Client: The target is the molybdopterin synthase sulfur carrier subunit from Calditrichota.

Target sequence: MKVKLKFFAQLKEAARCSEKEVEMAAGARVADLARLLGEQFPEIDKYLNTVSFAVDNEYATPETPLHEGCEVALIPPISGG

Starting antibody Fv, numbered sequentially along each chain: VH: EVKLLESGPGLVQPSQTLSLTCTVSGFSLTDYGVSWVRQPPGKGLEWIAAISFFDEKKYNSALKSRLSINRDTSKSQVFLKMNSLQTEDTAIYFCTREDGDDFLDYWGPGTMVTVSS VL: DIQMTQSPPSLSASLGDKVTITCQASQDVFFMLAWYQQKPGKAPRQLIRYISMLELGTPSRFSGSGSGRDFSFSISNVASEDIASYYCLQEFSDPTFGAGTKLEIK

Backbone model:
Amino acid sequence: MKVKLKFFAQLKEAARCSEKEVEMAAGARVADLARLLGEQFPEIDKYLNTVSFAVDNEYATPETPLHEGCEVALIPPISGG
Amino acid sequence: EVKLLESGPGLVQPSQTLSLTCTVSGFSLTDYGVSWVRQPPGKGLEWIAAISFFDEKKYNSALKSRLSINRDTSKSQVFLKMNSLQTEDTAIYFCTREDGDDFLDYWGPGTMVTVSS
Amino acid sequence: DIQMTQSPPSLSASLGDKVTITCQASQDVFFMLAWYQQKPGKAPRQLIRYISMLELGTPSRFSGSGSGRDFSFSISNVASEDIASYYCLQEFSDPTFGAGTKLEIK
Repeated sequence: MKVKLKFFAQLKEAARCSEKEVEMAAGARVADLARLLGEQFPEIDKYLNTVSFAVDNEYATPETPLHEGCEVALIPPISGG
Repeated sequence: EVKLLESGPGLVQPSQTLSLTCTVSGFSLTDYGVSWVRQPPGKGLEWIAAISFFDEKKYNSALKSRLSINRDTSKSQVFLKMNSLQTEDTAIYFCTREDGDDFLDYWGPGTMVTVSS
Repeated sequence: DIQMTQSPPSLSASLGDKVTITCQASQDVFFMLAWYQQKPGKAPRQLIRYISMLELGTPSRFSGSGSGRDFSFSISNVASEDIASYYCLQEFSDPTFGAGTKLEIK
């Protein structure tokens, strides 16, 4: 299934794109996407333990199922150092 | 210091193409994006187009078919074209810098464009 | 497209008042919300980013709050230099401004 990623703030800067499409196995959940991102995209890996995921504009949990054509926003925390 | 300056034709006729230039200094276009925002006389602000520091282009969906944004990073310039001008396109046109968080932190003074038959 | 419903369209205040302006988004914009001030005849100036974070040089009498779809902007101790139009802006998707609020001193 195809999932569209949306990047913001420092993730957009690190990835050098605002959107990216990834292929996921059928029945994949947010937790599976987080693992794939950590393994396949080293430029954003350091941010993944602090981001929140939103599926189709709603905050998600690791157990939230993904679906074909869904949009997943990676939302970094706003509190800086 | 960060500066942006718009230049354009002032008065144009309906059906013509508007060409605007934003000349920037104090930062590199390879580090920051630029947006165009317009304001009709006595009206509110309307975002119309942007080009990111990595050359990604975005357009206001209502205007997209008439707009083109480009840049020349070596000249520190961003260009906006708008085809098929109408009197409703009369506005002050601002260019503004997008920071890394995509908020519009520095603005040019704006340039008035009057579309009159 | 995300619509931003800003209210009121205008307000009149006495010096020293507290005023509040609201914006409502048509969908969740998370933290991607800013507030701008535009004095008559001038370019807009960014006052607040990320809902509540004051930009450098923004007086502490300005504040922002809210979450999700509902946001507020307040000026405490309104001064004559606060005569301006104020706009919210969402940046979660393609940017959209609220319609603006004109503040006048009576």

Consultant: Every structure and binding outcome here is computed, and nothing has been measured.

Client: Is light-chain F30S a predicted upgrade over the starting design?

Consultant: No, it's a large downgrade. In CDR-L1, Phe30 lies against the target's Ala54, Asn57, Tyr59 and Ile75. With serine, the prediction can't place the antibody confidently. A small polar side chain probably leaves too much of this largely hydrophobic patch uncovered.

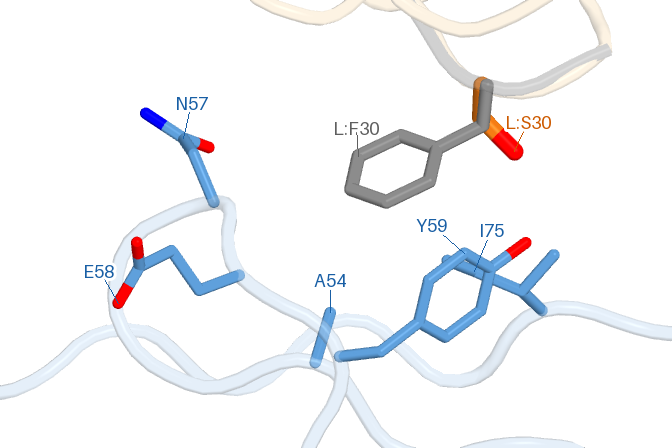
Light-chain F30S, overlaid on the earlier pose near target Ala54, Asn57, Tyr59 and Ile75, with the old side chain gray, the new orange and the target blue. In every panel, a dashed line is a polar contact in that particular model; the discussion ignores those that don't recur across predictions.

Client: Is the heavy-chain F53L mutant predicted to bind better, worse or the same?

Consultant: Better, so it becomes the working design. Phe53 in CDR-H2 rests on the target's Glu13 and Arg16, whereas leucine makes no consistent contact. Elsewhere, heavy-chain Glu56 settles against target Cys17 and Ser18, and heavy-chain Asp102 hydrogen-bonds to the target's Ala9 backbone, though light-chain Phe31 loses target Ile75 and Pro76. The smaller side chain may let neighboring residues seat more closely.

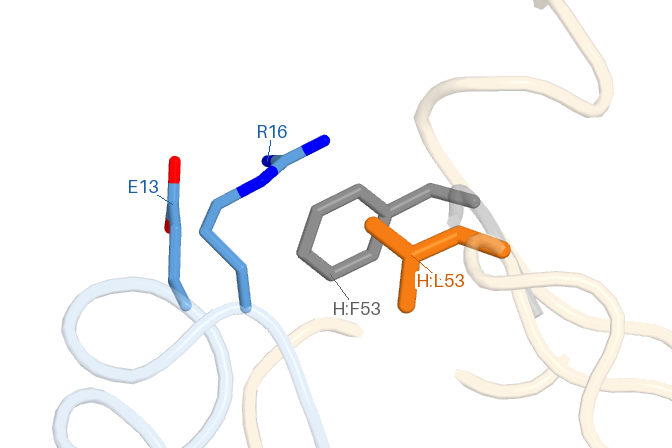
Heavy-chain F53L beside target Glu13 and Arg16.

Client: What happens to predicted affinity with light-chain F31H?

Consultant: It rises, and the swap is kept. This CDR-L1 phenylalanine now leans only on the target's Ile78. Histidine preserves that contact and adds a hydrogen bond to the target's Pro76 backbone, although heavy-chain Asp102 loses its bond to Ala9. A polar ring seems to suit a loop offering both a greasy side chain and accessible backbone.

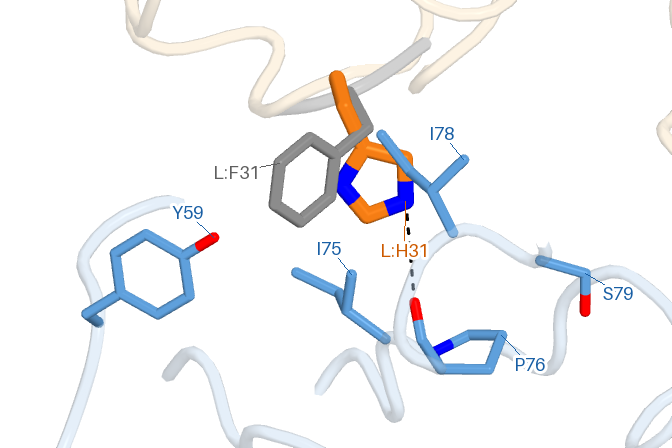
Light-chain F31H near target Ile75, Pro76 and Ile78.

Client: Is heavy-chain F54V an upgrade over the working design?

Consultant: No, it's a predicted downgrade. Phe54 in CDR-H2 spans the target's Lys12, Arg16 and Cys17, while valine reaches only Arg16. New contacts elsewhere, including heavy-chain Leu53 against target Glu13, apparently don't make up for the reduced coverage.

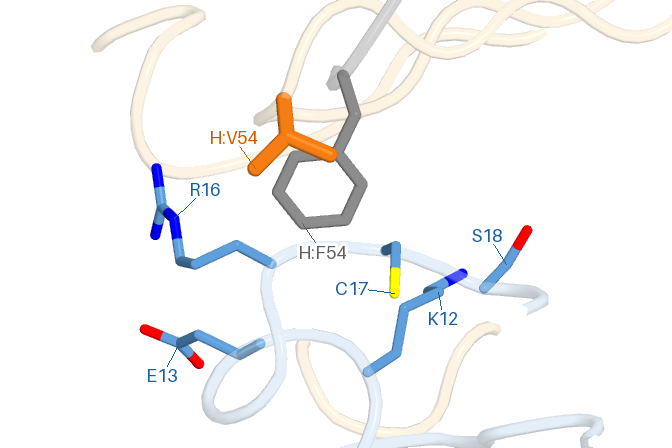
Heavy-chain F54V near target Lys12, Arg16 and Cys17.

Client: How does light-chain H31I with S93V compare: better, worse or the same?

Consultant: Worse, by prediction. Isoleucine lies against the target's Ile75, Pro76 and Ile78, but can't make histidine's backbone hydrogen bond. Position 93 in CDR-L3 only grazes target Lys6 with either residue. The lost bond is a plausible cause, though the two swaps can't be separated.

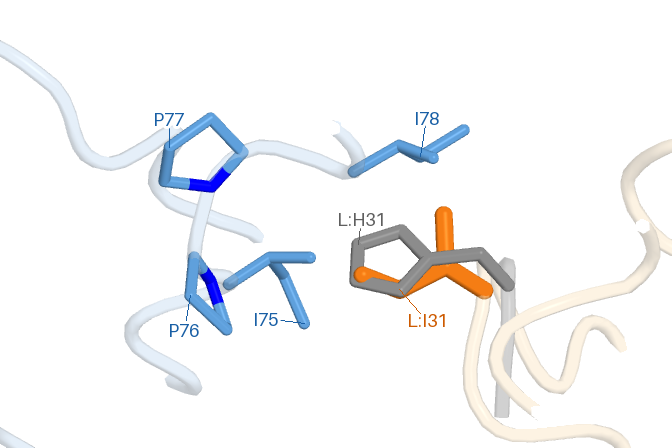
Light-chain H31I beside target Ile75, Pro76 and Ile78.

Client: What does light-chain F30L do to affinity?

Consultant: Predicted affinity falls sharply. Leucine keeps the target's Tyr59 and Ile75 but misses Ala54 and Asn57. Light-chain Gln27 also loses its packing on Asn57, and light-chain His31 moves its hydrogen bond from target Pro76 to Tyr59. Hydrophobicity alone seems insufficient here without a ring's breadth.

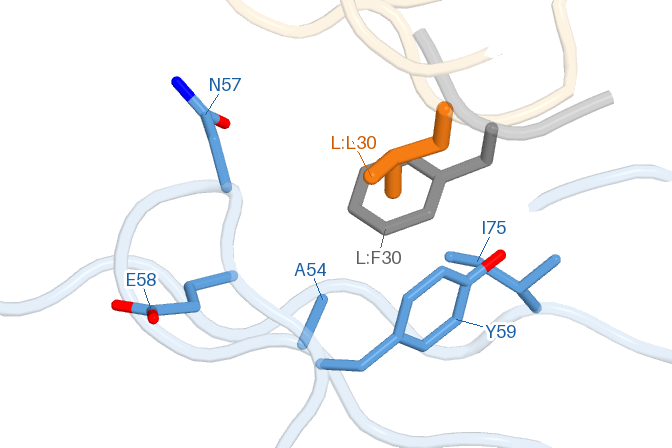
Light-chain F30L near target Ala54, Asn57, Tyr59 and Ile75.

Client: Is heavy-chain F54W with light-chain M53V an upgrade?

Consultant: No, it's a sideways move in the predictions, and neither is kept. Tryptophan retains phenylalanine's contacts and adds the target's Glu13. In CDR-L2, Met53 rests on target Gly80, while valine only brushes Ile78. A larger ring seems to fit, though one swap could be offsetting the other.

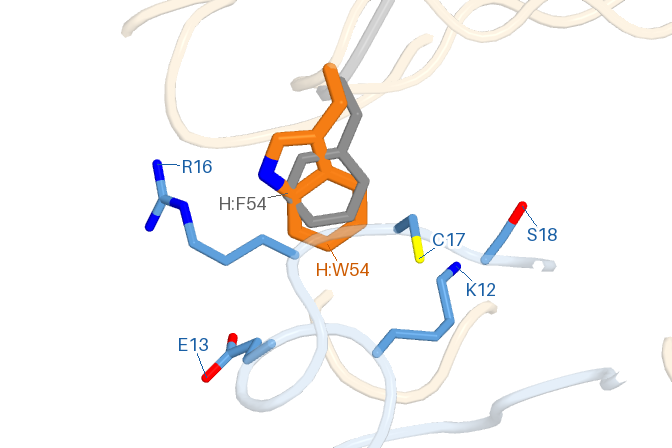
Heavy-chain F54W beside target Lys12, Glu13, Arg16 and Cys17.

Client: Does heavy-chain D31E make binding better, worse or the same?

Consultant: About the same, as modelled, so Asp31 stays. Neither residue at this CDR-H1 position touches the target consistently, so lengthening the acidic side chain probably gives it nothing new to engage.

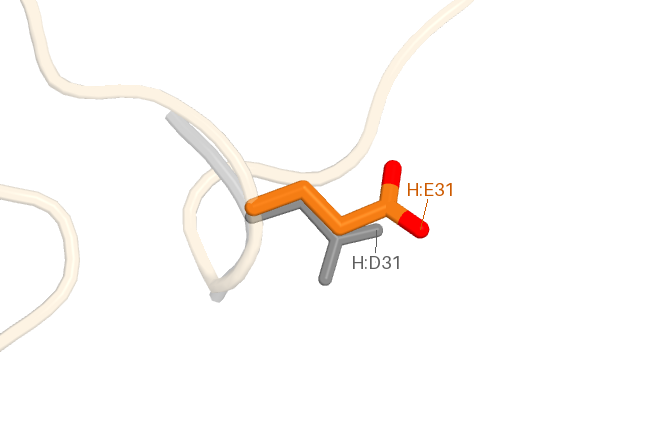
Heavy-chain D31E, with no target residue close enough to draw.

Client: What happens to affinity when heavy-chain F54N is introduced?

Consultant: The predictions show a steep fall. Asparagine hydrogen-bonds to the target's Arg16 backbone and keeps Cys17, but gives up packing on Lys12 and Arg16. Light-chain Gln27 also loses its hydrogen bond and packing with target Asn57. The new polar bond appears a poor trade for these losses.

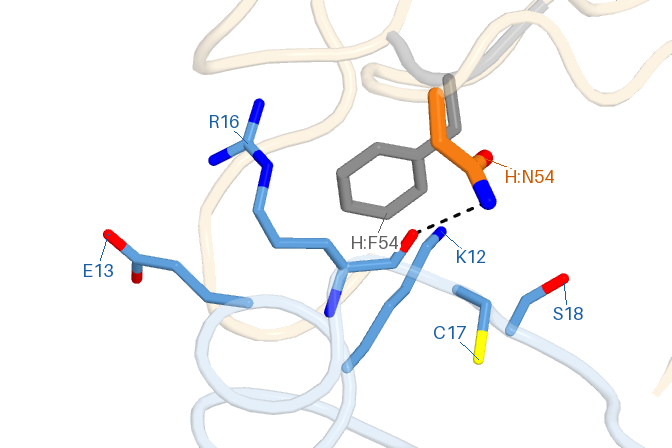
Heavy-chain F54N near target Lys12, Arg16 and Cys17.

Client: Is light-chain F30Y with Y50K an upgrade?

Consultant: No, it's a computed downgrade. Tyrosine still covers the target's Ala54, Tyr59 and Ile75, and hydrogen-bonds to the Asn57 backbone instead of packing there. Light-chain Gln27 stops packing on Asn57 too. In CDR-L2, lysine touches target Ile78 as Tyr50 does. Putting a charge beside that hydrophobic residue may cost something, but neither swap can be blamed individually.

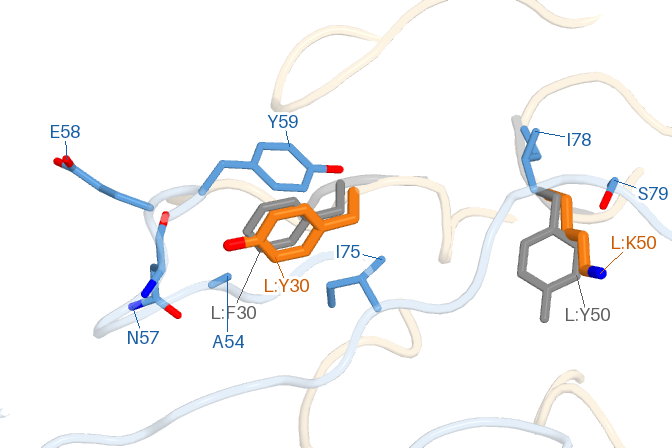
Light-chain F30Y and Y50K near target Ala54, Asn57, Tyr59, Ile75 and Ile78.

Client: Is the heavy-chain F54R mutant better, worse or the same?

Consultant: It's predicted to be worse. Of phenylalanine's partners, arginine keeps only the target's Arg16, and heavy-chain Glu56 stops packing on target Ser18. A positive charge is probably unwelcome beside the target's positively charged Lys12 and Arg16.

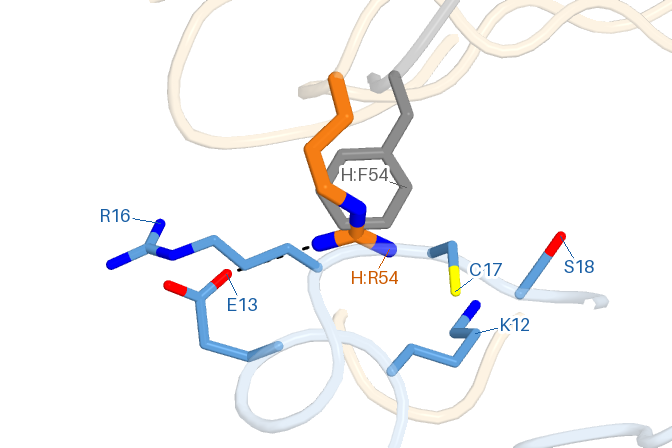
Heavy-chain F54R near target Lys12, Arg16, Cys17 and Ser18.

Client: How does affinity respond to heavy-chain K58H?

Consultant: Predicted affinity holds roughly steady, and Lys58 stays. This CDR-H2 lysine has no consistent target contact, and histidine merely skims the target's Ser18, while light-chain Gln27 loses its packing on target Asn57. The position looks peripheral in this design.

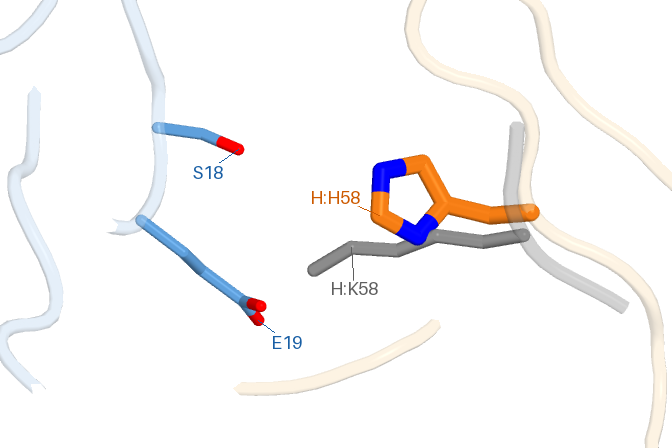
Heavy-chain K58H near target Ser18 and Glu19.

Client: Is light-chain M32F with E91I an upgrade?

Consultant: Yes, it's a predicted upgrade, and both join the working design. Met32 in CDR-L1 touches the target's Phe8, while phenylalanine bridges Phe8 and Ile75. Position 91 in CDR-L3 only grazes Phe8 either way, but isoleucine removes a charge near that ring. Both changes plausibly suit this hydrophobic surface, and their contributions can't be separated.

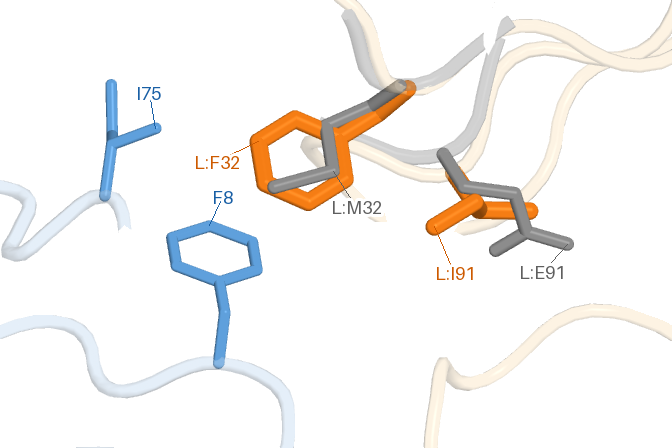
Light-chain M32F and E91I beside target Phe8 and Ile75.

Client: Is heavy-chain F54G with light-chain Y50W better, worse or the same?

Consultant: About the same in the predictions, so neither is kept. Glycine gives up the ring's packing and hardly touches the target's Arg16, while tryptophan rests on target Ile78 as tyrosine does. Heavy-chain Leu53 gains packing on target Glu13 and a backbone hydrogen bond to Arg16, and heavy-chain Lys58 bonds to target Ser18. Light-chain Phe92 loses its backbone bond to target Lys6. Glycine may let CDR-H2 settle differently, or tryptophan may compensate, so the ring at 54 isn't indispensable in every setting.

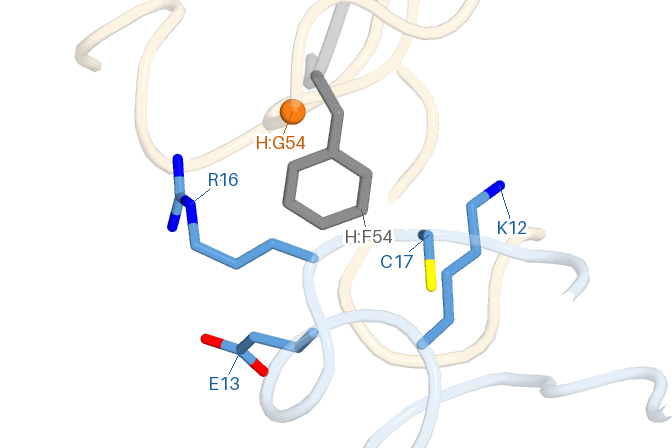
Heavy-chain F54G near target Lys12, Glu13, Arg16 and Cys17.

Client: What happens to affinity with heavy-chain D101Y and light-chain F30L together?

Consultant: Predicted affinity falls a long way. In CDR-H3, tyrosine lies against the target's Ala9, which Asp101 only brushes. Leucine again misses target Ala54 and Asn57. Since F30L alone fares very poorly in the earlier design, it's the likelier cause, and D101Y's own effect remains unknown.

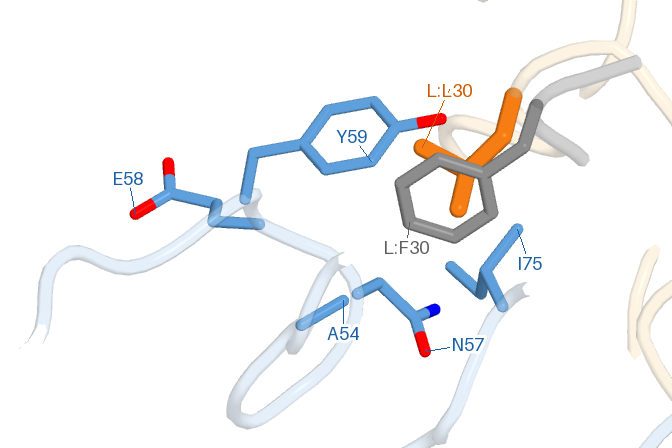
Light-chain F30L beside target Ala54, Asn57, Tyr59 and Ile75.

Client: Is light-chain F30H an upgrade?

Consultant: No, it's a modelled downgrade. Histidine touches the target's Tyr59 and Ile75 and hydrogen-bonds to Tyr59 and the Asn57 backbone, while light-chain Phe92 gains Ile75. But phenylalanine's packing on Ala54 and Asn57 is gone. The polar bonds apparently don't fully replace broad nonpolar coverage.

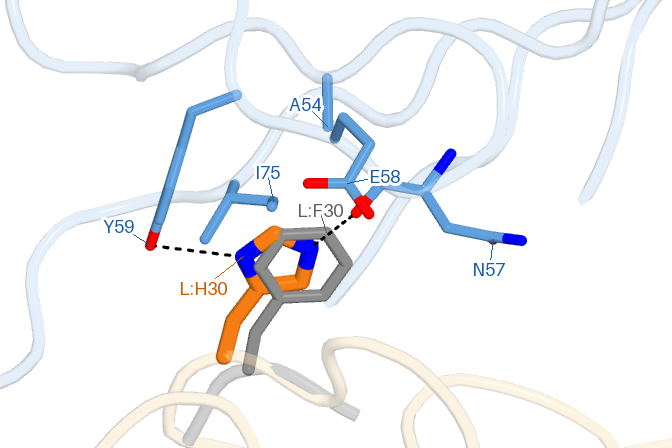
Light-chain F30H near target Ala54, Asn57, Tyr59 and Ile75.

Client: Which design comes out best overall?

Consultant: The one carrying heavy-chain F53L and light-chain F31H, M32F and E91I. It's predicted to bind far better than the start, with a confidently modelled interface.

Its sequence is: VH: EVKLLESGPGLVQPSQTLSLTCTVSGFSLTDYGVSWVRQPPGKGLEWIAAISLFDEKKYNSALKSRLSINRDTSKSQVFLKMNSLQTEDTAIYFCTREDGDDFLDYWGPGTMVTVSS VL: DIQMTQSPPSLSASLGDKVTITCQASQDVFHFLAWYQQKPGKAPRQLIRYISMLELGTPSRFSGSGSGRDFSFSISNVASEDIASYYCLQIFSDPTFGAGTKLEIK

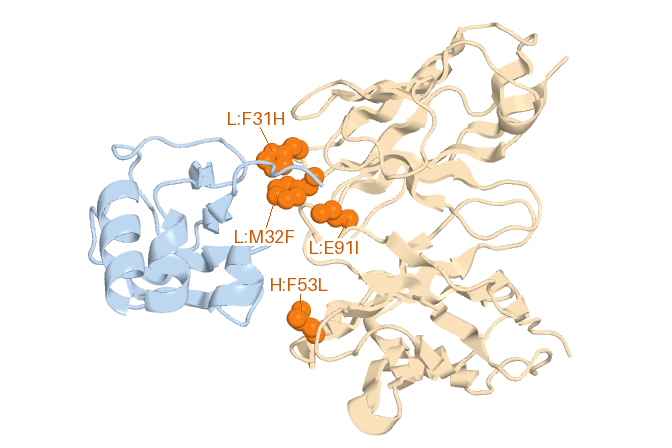
The final complex, with the target pale blue, the binder pale orange and the changed side chains as orange spheres.

Client: What does this target want from a binder?

Consultant: The predictions favor light-chain aromatics over its hydrophobic surface: Phe30 on the target's Ala54, Asn57, Tyr59 and Ile75, Phe32 on Phe8 and Ile75, Phe92 on Phe8 and Ala73, and Tyr50 on Ile78. Phe32's gain comes jointly with Ile91. Histidine is favored at light-chain 31, although in the final model it touches Ile78 without the earlier Pro76 hydrogen bond.

On the heavy chain, they favor leucine over phenylalanine at 53, and a ring at 54 across the target's Lys12, Arg16 and Cys17. Two acidic residues, never swapped, supply polar contacts: Glu56 hydrogen-bonds to target Ser18, and Asp102 forms a salt bridge with target Lys12.

Above all, they argue against replacing light-chain Phe30, since every mutant there does worse, especially with serine or leucine. They also disfavor valine, asparagine and arginine at heavy-chain 54, where glycine breaks even only in a mutant that also carries light-chain Y50W. An added hydrogen bond looks most useful when the existing packing survives.